Binding a strand edge and helix on a Holliday junction resolvase

The edge of a beta sheet and the side of a helix pose different chemical problems: one offers backbone groups to pair with, the other side chains to fit around. This site on the Holliday junction resolvase of Fervidicola ferrireducens has both, with aromatic rings lying among polar and charged groups that are costly to remove from water.

Target sequence: MEYHFVIPGRPVPAPRMTNKSKFVRPEALRYLEYKEKIGWFAQKSGVTKIDTDIEVECRFFINGGREPDIDKLVKAILDGLNGIAWSDDSKVRRIIAEKLGSKTEYAEVMIREYQLQNR

Starting minibinder, 77 residues: QNLGKPRMSLYAIPMPTDDPNIVEFNLSLRVEVLGKEKTFPATVIVPDDFKKGVKKTRAAVEKLKKEGEAWAKKVLQ

Here is the predicted structure of the unmutated complex.
Amino acid sequence: MEYHFVIPGRPVPAPRMTNKSKFVRPEALRYLEYKEKIGWFAQKSGVTKIDTDIEVECRFFINGGREPDIDKLVKAILDGLNGIAWSDDSKVRRIIAEKLGSKTEYAEVMIREYQLQNR
Amino acid sequence: QNLGKPRMSLYAIPMPTDDPNIVEFNLSLRVEVLGKEKTFPATVIVPDDFKKGVKKTRAAVEKLKKEGEAWAKKVLQ
Repeated sequence: MEYHFVIPGRPVPAPRMTNKSKFVRPEALRYLEYKEKIGWFAQKSGVTKIDTDIEVECRFFINGGREPDIDKLVKAILDGLNGIAWSDDSKVRRIIAEKLGSKTEYAEVMIREYQLQNR
Repeated sequence: QNLGKPRMSLYAIPMPTDDPNIVEFNLSLRVEVLGKEKTFPATVIVPDDFKKGVKKTRAAVEKLKKEGEAWAKKVLQ
């Protein structure tokens, strides 16, 4: 089974976390909420665990402003889908990611079995 | 090696409704086997209750999978 689904709203990056913070910062709270949203939309979209090696494709549609770093956006997707679309992040063998300009903000996610290529 | 094995792709597009707490999901299961393909549509109105929403979507997906498998078996005959 291959999945293609959407997470509405402006994509939120994984924050730079340090062990020195004793209080939850507003950016960390927004990230935790977005991570839960990713998992909720995946499950409501019919996503179930794939138990093979995985390829993930992400497209992030952003309407200007200070654009988050793409690696932090990918981290948010992996964190949000861990334990939902796969048992562990080590199952992910390939990631394809894009940031795109758009008036409507959302993330588009595709999840498929990773197929070994002949050489 | 992929001859005779159906490939299935599930597409889920959320659409807003007049109620901001209710989302309409347009589901499409694309099934491909022996170079032939067919798409099986469904629409699911997902309630605000998370557990009910997940259960309702999963039931719709299982129905689509059964339709797709039956079609694929006919193609393989």

All structures and changes in binding described here came from a computer model's assessment of predicted interfaces, not from measurement.

At the start, the binder's first strand paired with the target backbone at E2 and H4, while its second strand and helix met the target helix from W40 to S45. Each mutant was made from, and compared with, the best design so far, which I call the template.

The first mutant changed binder Y to H at position 11, I to R at 13, P to S at 14 and K to L at 65. On the first strand, Y11 had rested against target H4, I13 had grazed V6, and P14 had met V6 and F41; helix residue K65 had touched target M1. Predicted binding was reduced. No reliable bound arrangement emerged, so I can only suggest that a small, polar serine was a poor substitute for proline against two nonpolar side chains.

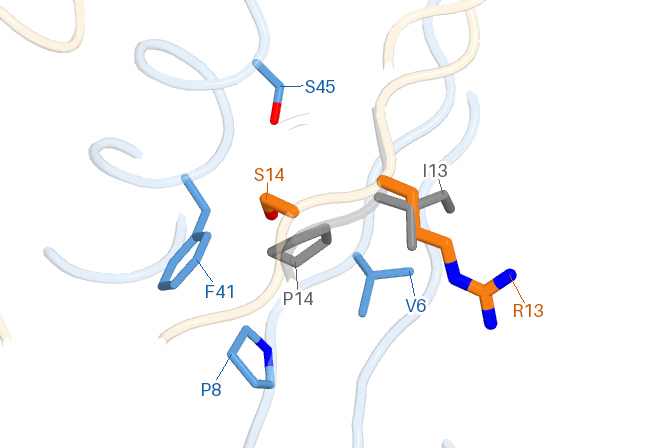
The swaps P to S at 14 and I to R at 13, with old side chains in gray, new ones in orange, and target V6, P8, F41 and S45 in blue. Throughout, dashed lines are the polar contacts of just the one model drawn; the text goes by what most predictions agree on, which may be fewer bonds.

Next came M to K at position 8, L to Q at 10 and L to M at 29. Binder strand residues M8 and L29 had lain against target M1, and L10 against Y3 and G46, with M8 and L10 also pairing through their backbones. This was a far poorer predicted binder, and its placement was uncertain. Putting polar groups into a largely nonpolar contact probably carried a desolvation cost.

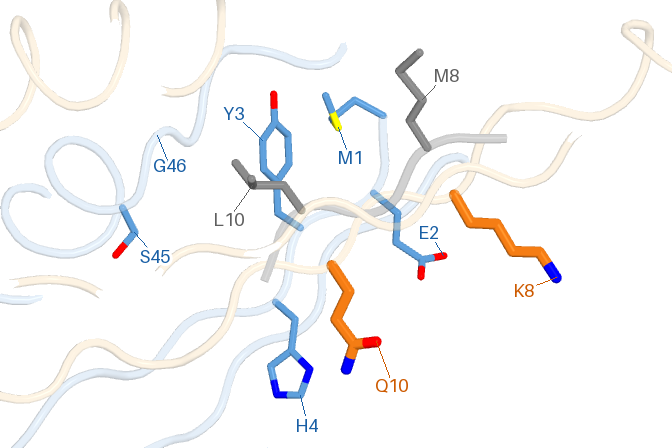
L to Q at 10 and M to K at 8, overlaid on the template's pose, near target M1, E2, Y3 and G46.

Another mutant combined R to K at position 7, V to S at 54, T to V at 57 and A to E at 59. In the binder helix, V54 had contacted target Q43 and K44, while T57 had touched K44 and S45 and hydrogen-bonded to the K44 backbone. The other two had no lasting contacts. Predicted binding was greatly reduced, with no well-defined complex. Valine resembles threonine in shape but lacks its hydroxyl, so losing that bond may have contributed.

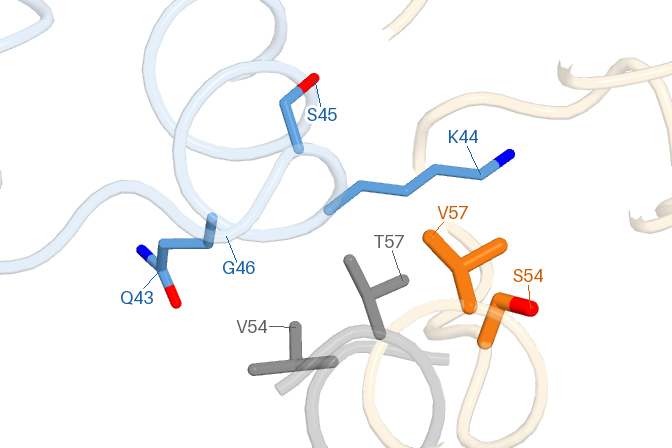
T to V at 57 and V to S at 54, beside target Q43 through G46.

A single swap, F to M at position 50, replaced a ring in the binder helix that had leaned on target W40 and Q43. The mutant was predicted to bind much more tightly and became the template. Methionine kept both contacts and also reached target K44. Its flexible chain presumably fitted this surface more easily than a rigid ring did.

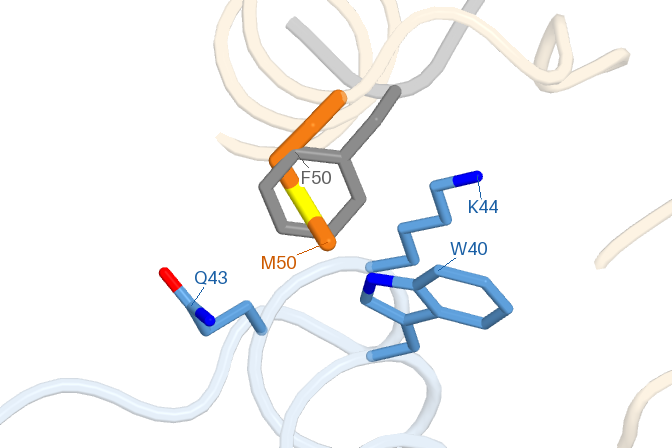
F to M at 50, with target W40, Q43 and K44.

Onto this template went A to S at position 12, I to L at 45 and T to S at 57. Binder A12 had paired with the backbone of target H4 and touched S45, T57 had met K44 and S45, and I45, on the third strand, had no regular partner. Predicted binding improved, and all three swaps were carried forward.

Binder S12 now hydrogen-bonded to target S45, touched F5 and extended the backbone pairing to V6. Binder S57 gave up its contact with S45 but kept the bond to the K44 backbone. Pairing two serines seems a plausible source of the gain, although that swap was not tested alone and other contacts shifted, including binder M50 trading target K44 for E36.

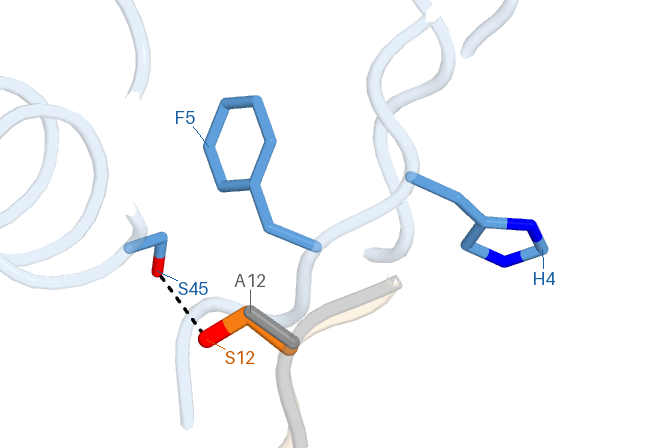
A to S at 12, with target H4, F5 and S45.

The following mutant carried K to R at position 5, M to F at 8 and A to E at 59. Only M8 had engaged the target consistently, touching M1 and pairing with E2. Predicted binding was essentially unchanged, and the template stayed. Binder F8 reproduced methionine's contacts, loop residue R5 merely brushed target E113, and E59 found no partner, so there was apparently little to gain or lose.

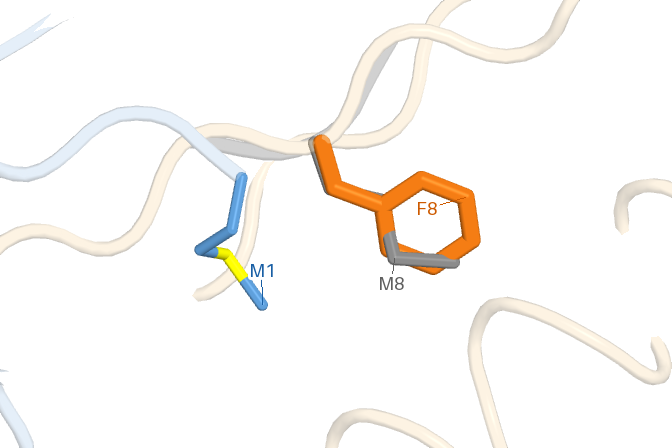
M to F at 8, next to target M1.

Then came L to I at position 10, Y to W at 11, D to T at 49 and S to L at 57. Binder L10 had contacted target Y3 and G46, and Y11 had met H4. Loop residue D49 had made backbone hydrogen bonds to target W40 and K44, and S57 had bonded to the K44 backbone. The mutant was predicted to bind far more weakly and could not be placed reliably. The missing hydroxyl at 57 is one suspect, and the altered shapes on the strand are another.

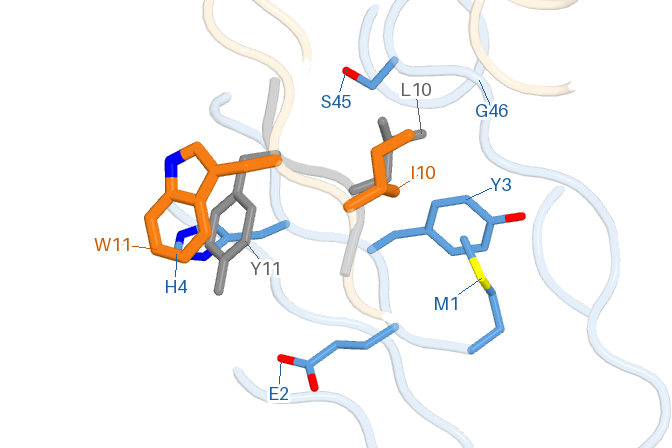
L to I at 10 and Y to W at 11, with target M1 through H4, S45 and G46.

A further mutant changed M to Q at position 8, L to F at 10, Y to M at 11 and V to I at 61. The three strand residues had covered target M1, Y3, H4 and G46, while V61 in the helix had skimmed S45 and G46. Predicted binding was sharply reduced. There was no trustworthy complex to inspect, but enlarging both 10 and 61 may have crowded the space near target G46.

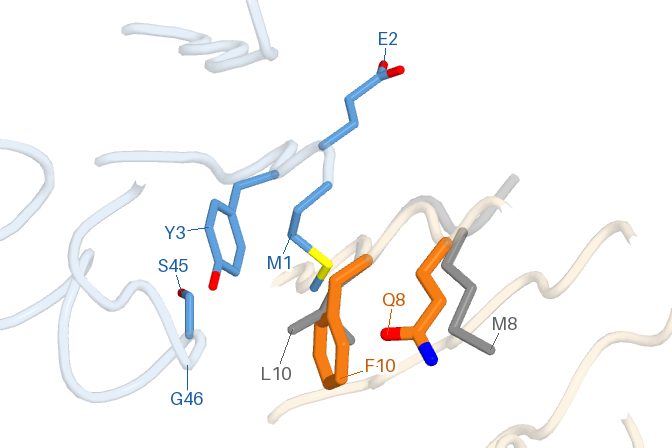
L to F at 10 and M to Q at 8, near target M1, Y3, S45 and G46.

M to F at position 8 appeared again, now with M to E at 15, V to T at 23 and K to A at 66. Binder M8 had sat against target M1, and V23 on the second strand had just reached W40; M15 and K66 had no steady partners. This was a better predicted binder, and it became the template with all four swaps.

Contacts at the swapped positions stayed as they were. Elsewhere, binder F25 regained target S45, M50 left E36, and a backbone bond from binder D48 to target K44 replaced those from D49 and K52. These shifts do not clearly explain the gain, and F8, having already appeared in a neutral mutant, cannot be singled out.

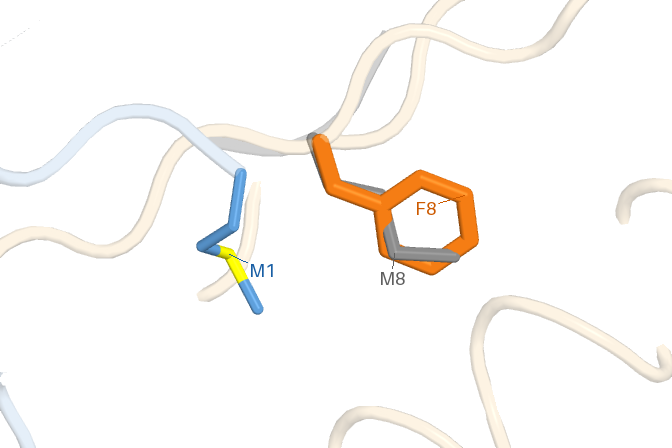
M to F at 8, against target M1.

V to Y at position 54 was tried alone, where the binder's valine had been touching target Q43. Predicted binding was reduced. Tyrosine still contacted only Q43, and binder D48 lost its backbone bond to target K44. The added bulk may have disturbed the nearby loop while finding no new partner.

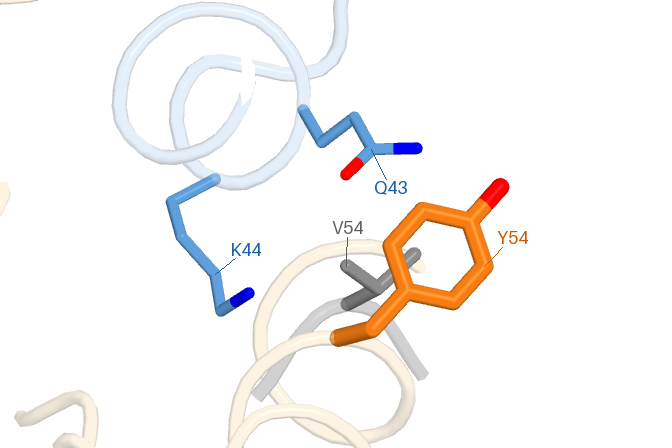
V to Y at 54, with target Q43 and K44.

The next swaps were S to Q at position 9, L to K at 10 and F to E at 25. Binder S9 had lightly touched target M1 and E2, L10 had met Y3 and G46, and F25 on the second strand had spanned W40, F41, K44 and S45. The result was a much poorer predicted binder with no dependable bound geometry. Two hydrophobic interface residues had become charged, and burying them was probably expensive.

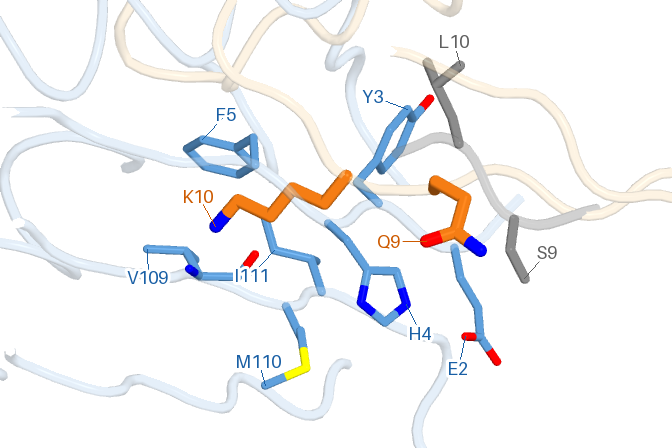
L to K at 10 and S to Q at 9, overlaid on the template's pose, with target E2 through F5 and V109 through I111.

Another mutant brought together F to M at position 8, K to R at 38, S to T at 57 and K to A at 65. Binder F8 and K65 had both touched target M1, S57 had bonded to the backbones of K44 and G46, and K38 had made no lasting contact. Predicted binding was greatly reduced, and the docking was uncertain. Since M8 and T57 had served in earlier templates, some suspicion falls on shortening K65, though either reversion might behave differently in this setting.

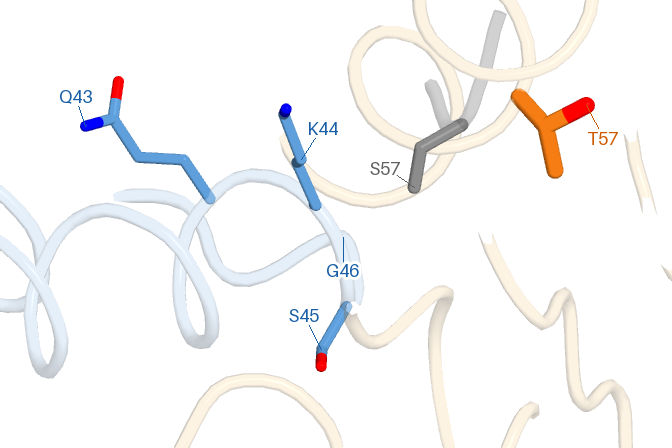
S to T at 57, overlaid on the template's pose, beside target Q43 through G46.

Y to H at position 11 then accompanied P to E at 47, V to T at 54 and S to L at 57. Binder Y11 had contacted target H4, and V54 had contacted Q43. Both S57 and the backbone of P47, on the third strand, had hydrogen-bonded with target K44. This mutant was predicted to bind much more weakly and gave no convincing complex. Leucine cannot make serine's side-chain bonds, which may be part of the reason.

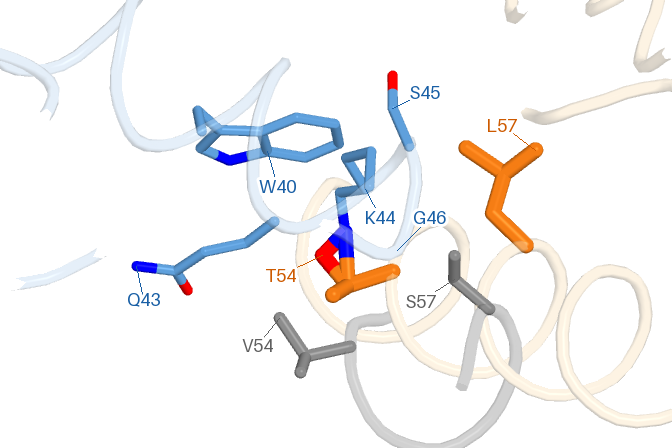
S to L at 57 and V to T at 54, with target W40 and Q43 through G46.

A different combination was Y to S at position 11, S to F at 12 and V to Q at 46. Binder Y11 had lain on target H4, S12 had touched F5 and bonded to S45, and V46 on the third strand had met K44. It proved a far poorer predicted binder.

Binder S11 scarcely reached H4. F12 kept its backbone pairing and touched target K44 and S45, but lost both the F5 contact and the S45 hydrogen bond, while binder L10 and F25 lost contact with G46 and S45 respectively. The ring may have wedged the surfaces apart. New interactions, including a hydrogen bond from binder Q46 to target K44 and a salt bridge from binder K51 to target E36, did not compensate.

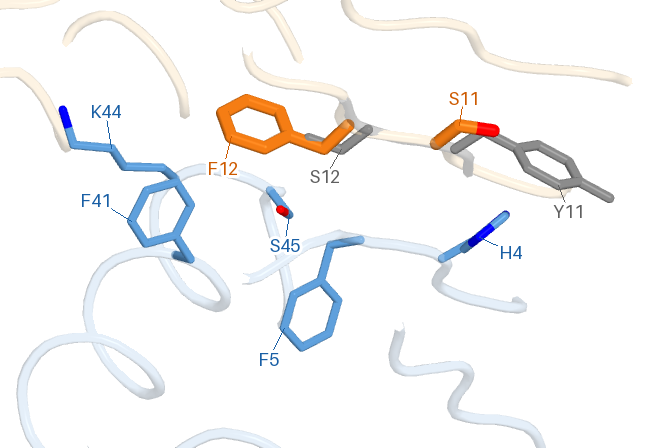
S to F at 12 and Y to S at 11, with target H4, F5, F41, K44 and S45.

The lone swap F to L at position 25 replaced the binder ring lying across target W40, F41, K44 and S45. Predicted binding was greatly reduced. Leucine lost both aromatic partners and only grazed K44 and S45, and packing by binder L10 and P14 also thinned, although some polar contacts formed elsewhere. Hydrophobicity alone seems insufficient here; the breadth of the ring probably mattered.

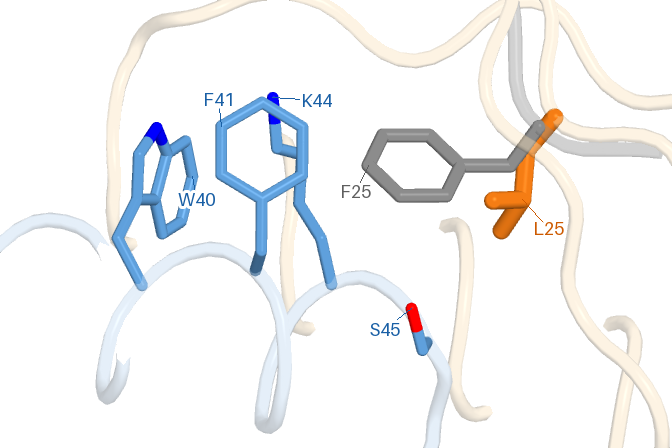
F to L at 25, facing target W40, F41, K44 and S45.

Next were F to M at position 8, S to I at 12, M to P at 50 and S to V at 57. Binder F8 had touched target M1, M50 had touched W40, and the two serines had hydrogen-bonded to S45 and to the K44 and G46 backbone respectively. The mutant was predicted to bind far more weakly, without a settled position on the target. Removing both hydroxyls is a likely contributor, and proline may also have altered the backbone at 50.

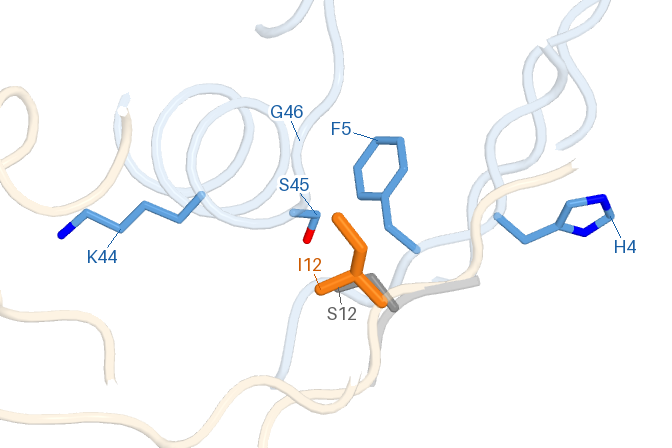
S to I at 12, overlaid on the template's pose, with target H4, F5 and K44 through G46.

The best design overall was the template established by the ninth mutant, a far better predicted binder than the start. It carried F to M at 50; then A to S at 12, I to L at 45 and T to S at 57; and then M to F at 8, M to E at 15, V to T at 23 and K to A at 66.

Final sequence: QNLGKPRFSLYSIPEPTDDPNITEFNLSLRVEVLGKEKTFPATVLVPDDMKKGVKKSRAAVEKLKAEGEAWAKKVLQ

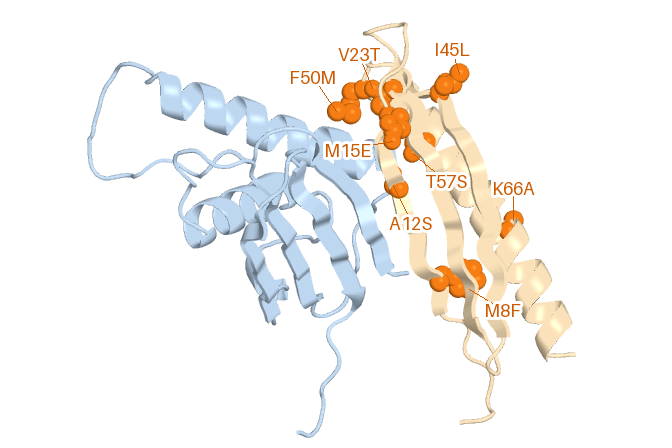
The final complex, with the target in pale blue, the binder in pale orange and side chains that differ from the start as orange spheres.

For this target, the predictions favor a binder strand paired with the backbone of E2 and H4. Along it they accept phenylalanine or methionine at 8 against target M1, and favor leucine at 10 against Y3 and G46, tyrosine at 11 over H4, and proline at 14 against V6, P8 and F41. Near the end of the target helix they favor small hydroxyl-bearing side chains, with serine at 12 bonding to S45 and serine at 57 to the K44 and G46 backbone. Binder K65 against target M1, and the backbone bonds from binder 47 and 48 to target K44, also appear worth keeping. These preferences are tentative because they rest on combined swaps.

Single swaps give the firmer guidance: the predictions favor an aromatic ring at binder 25 across target W40 and F41, flexible methionine over phenylalanine at 50 beside W40, and compact valine over tyrosine at 54 against Q43. They argue against trading the ring at 25 for a smaller side chain and, less certainly, against polar or charged residues at 10, bulk at 12 and loss of the hydroxyl at 57.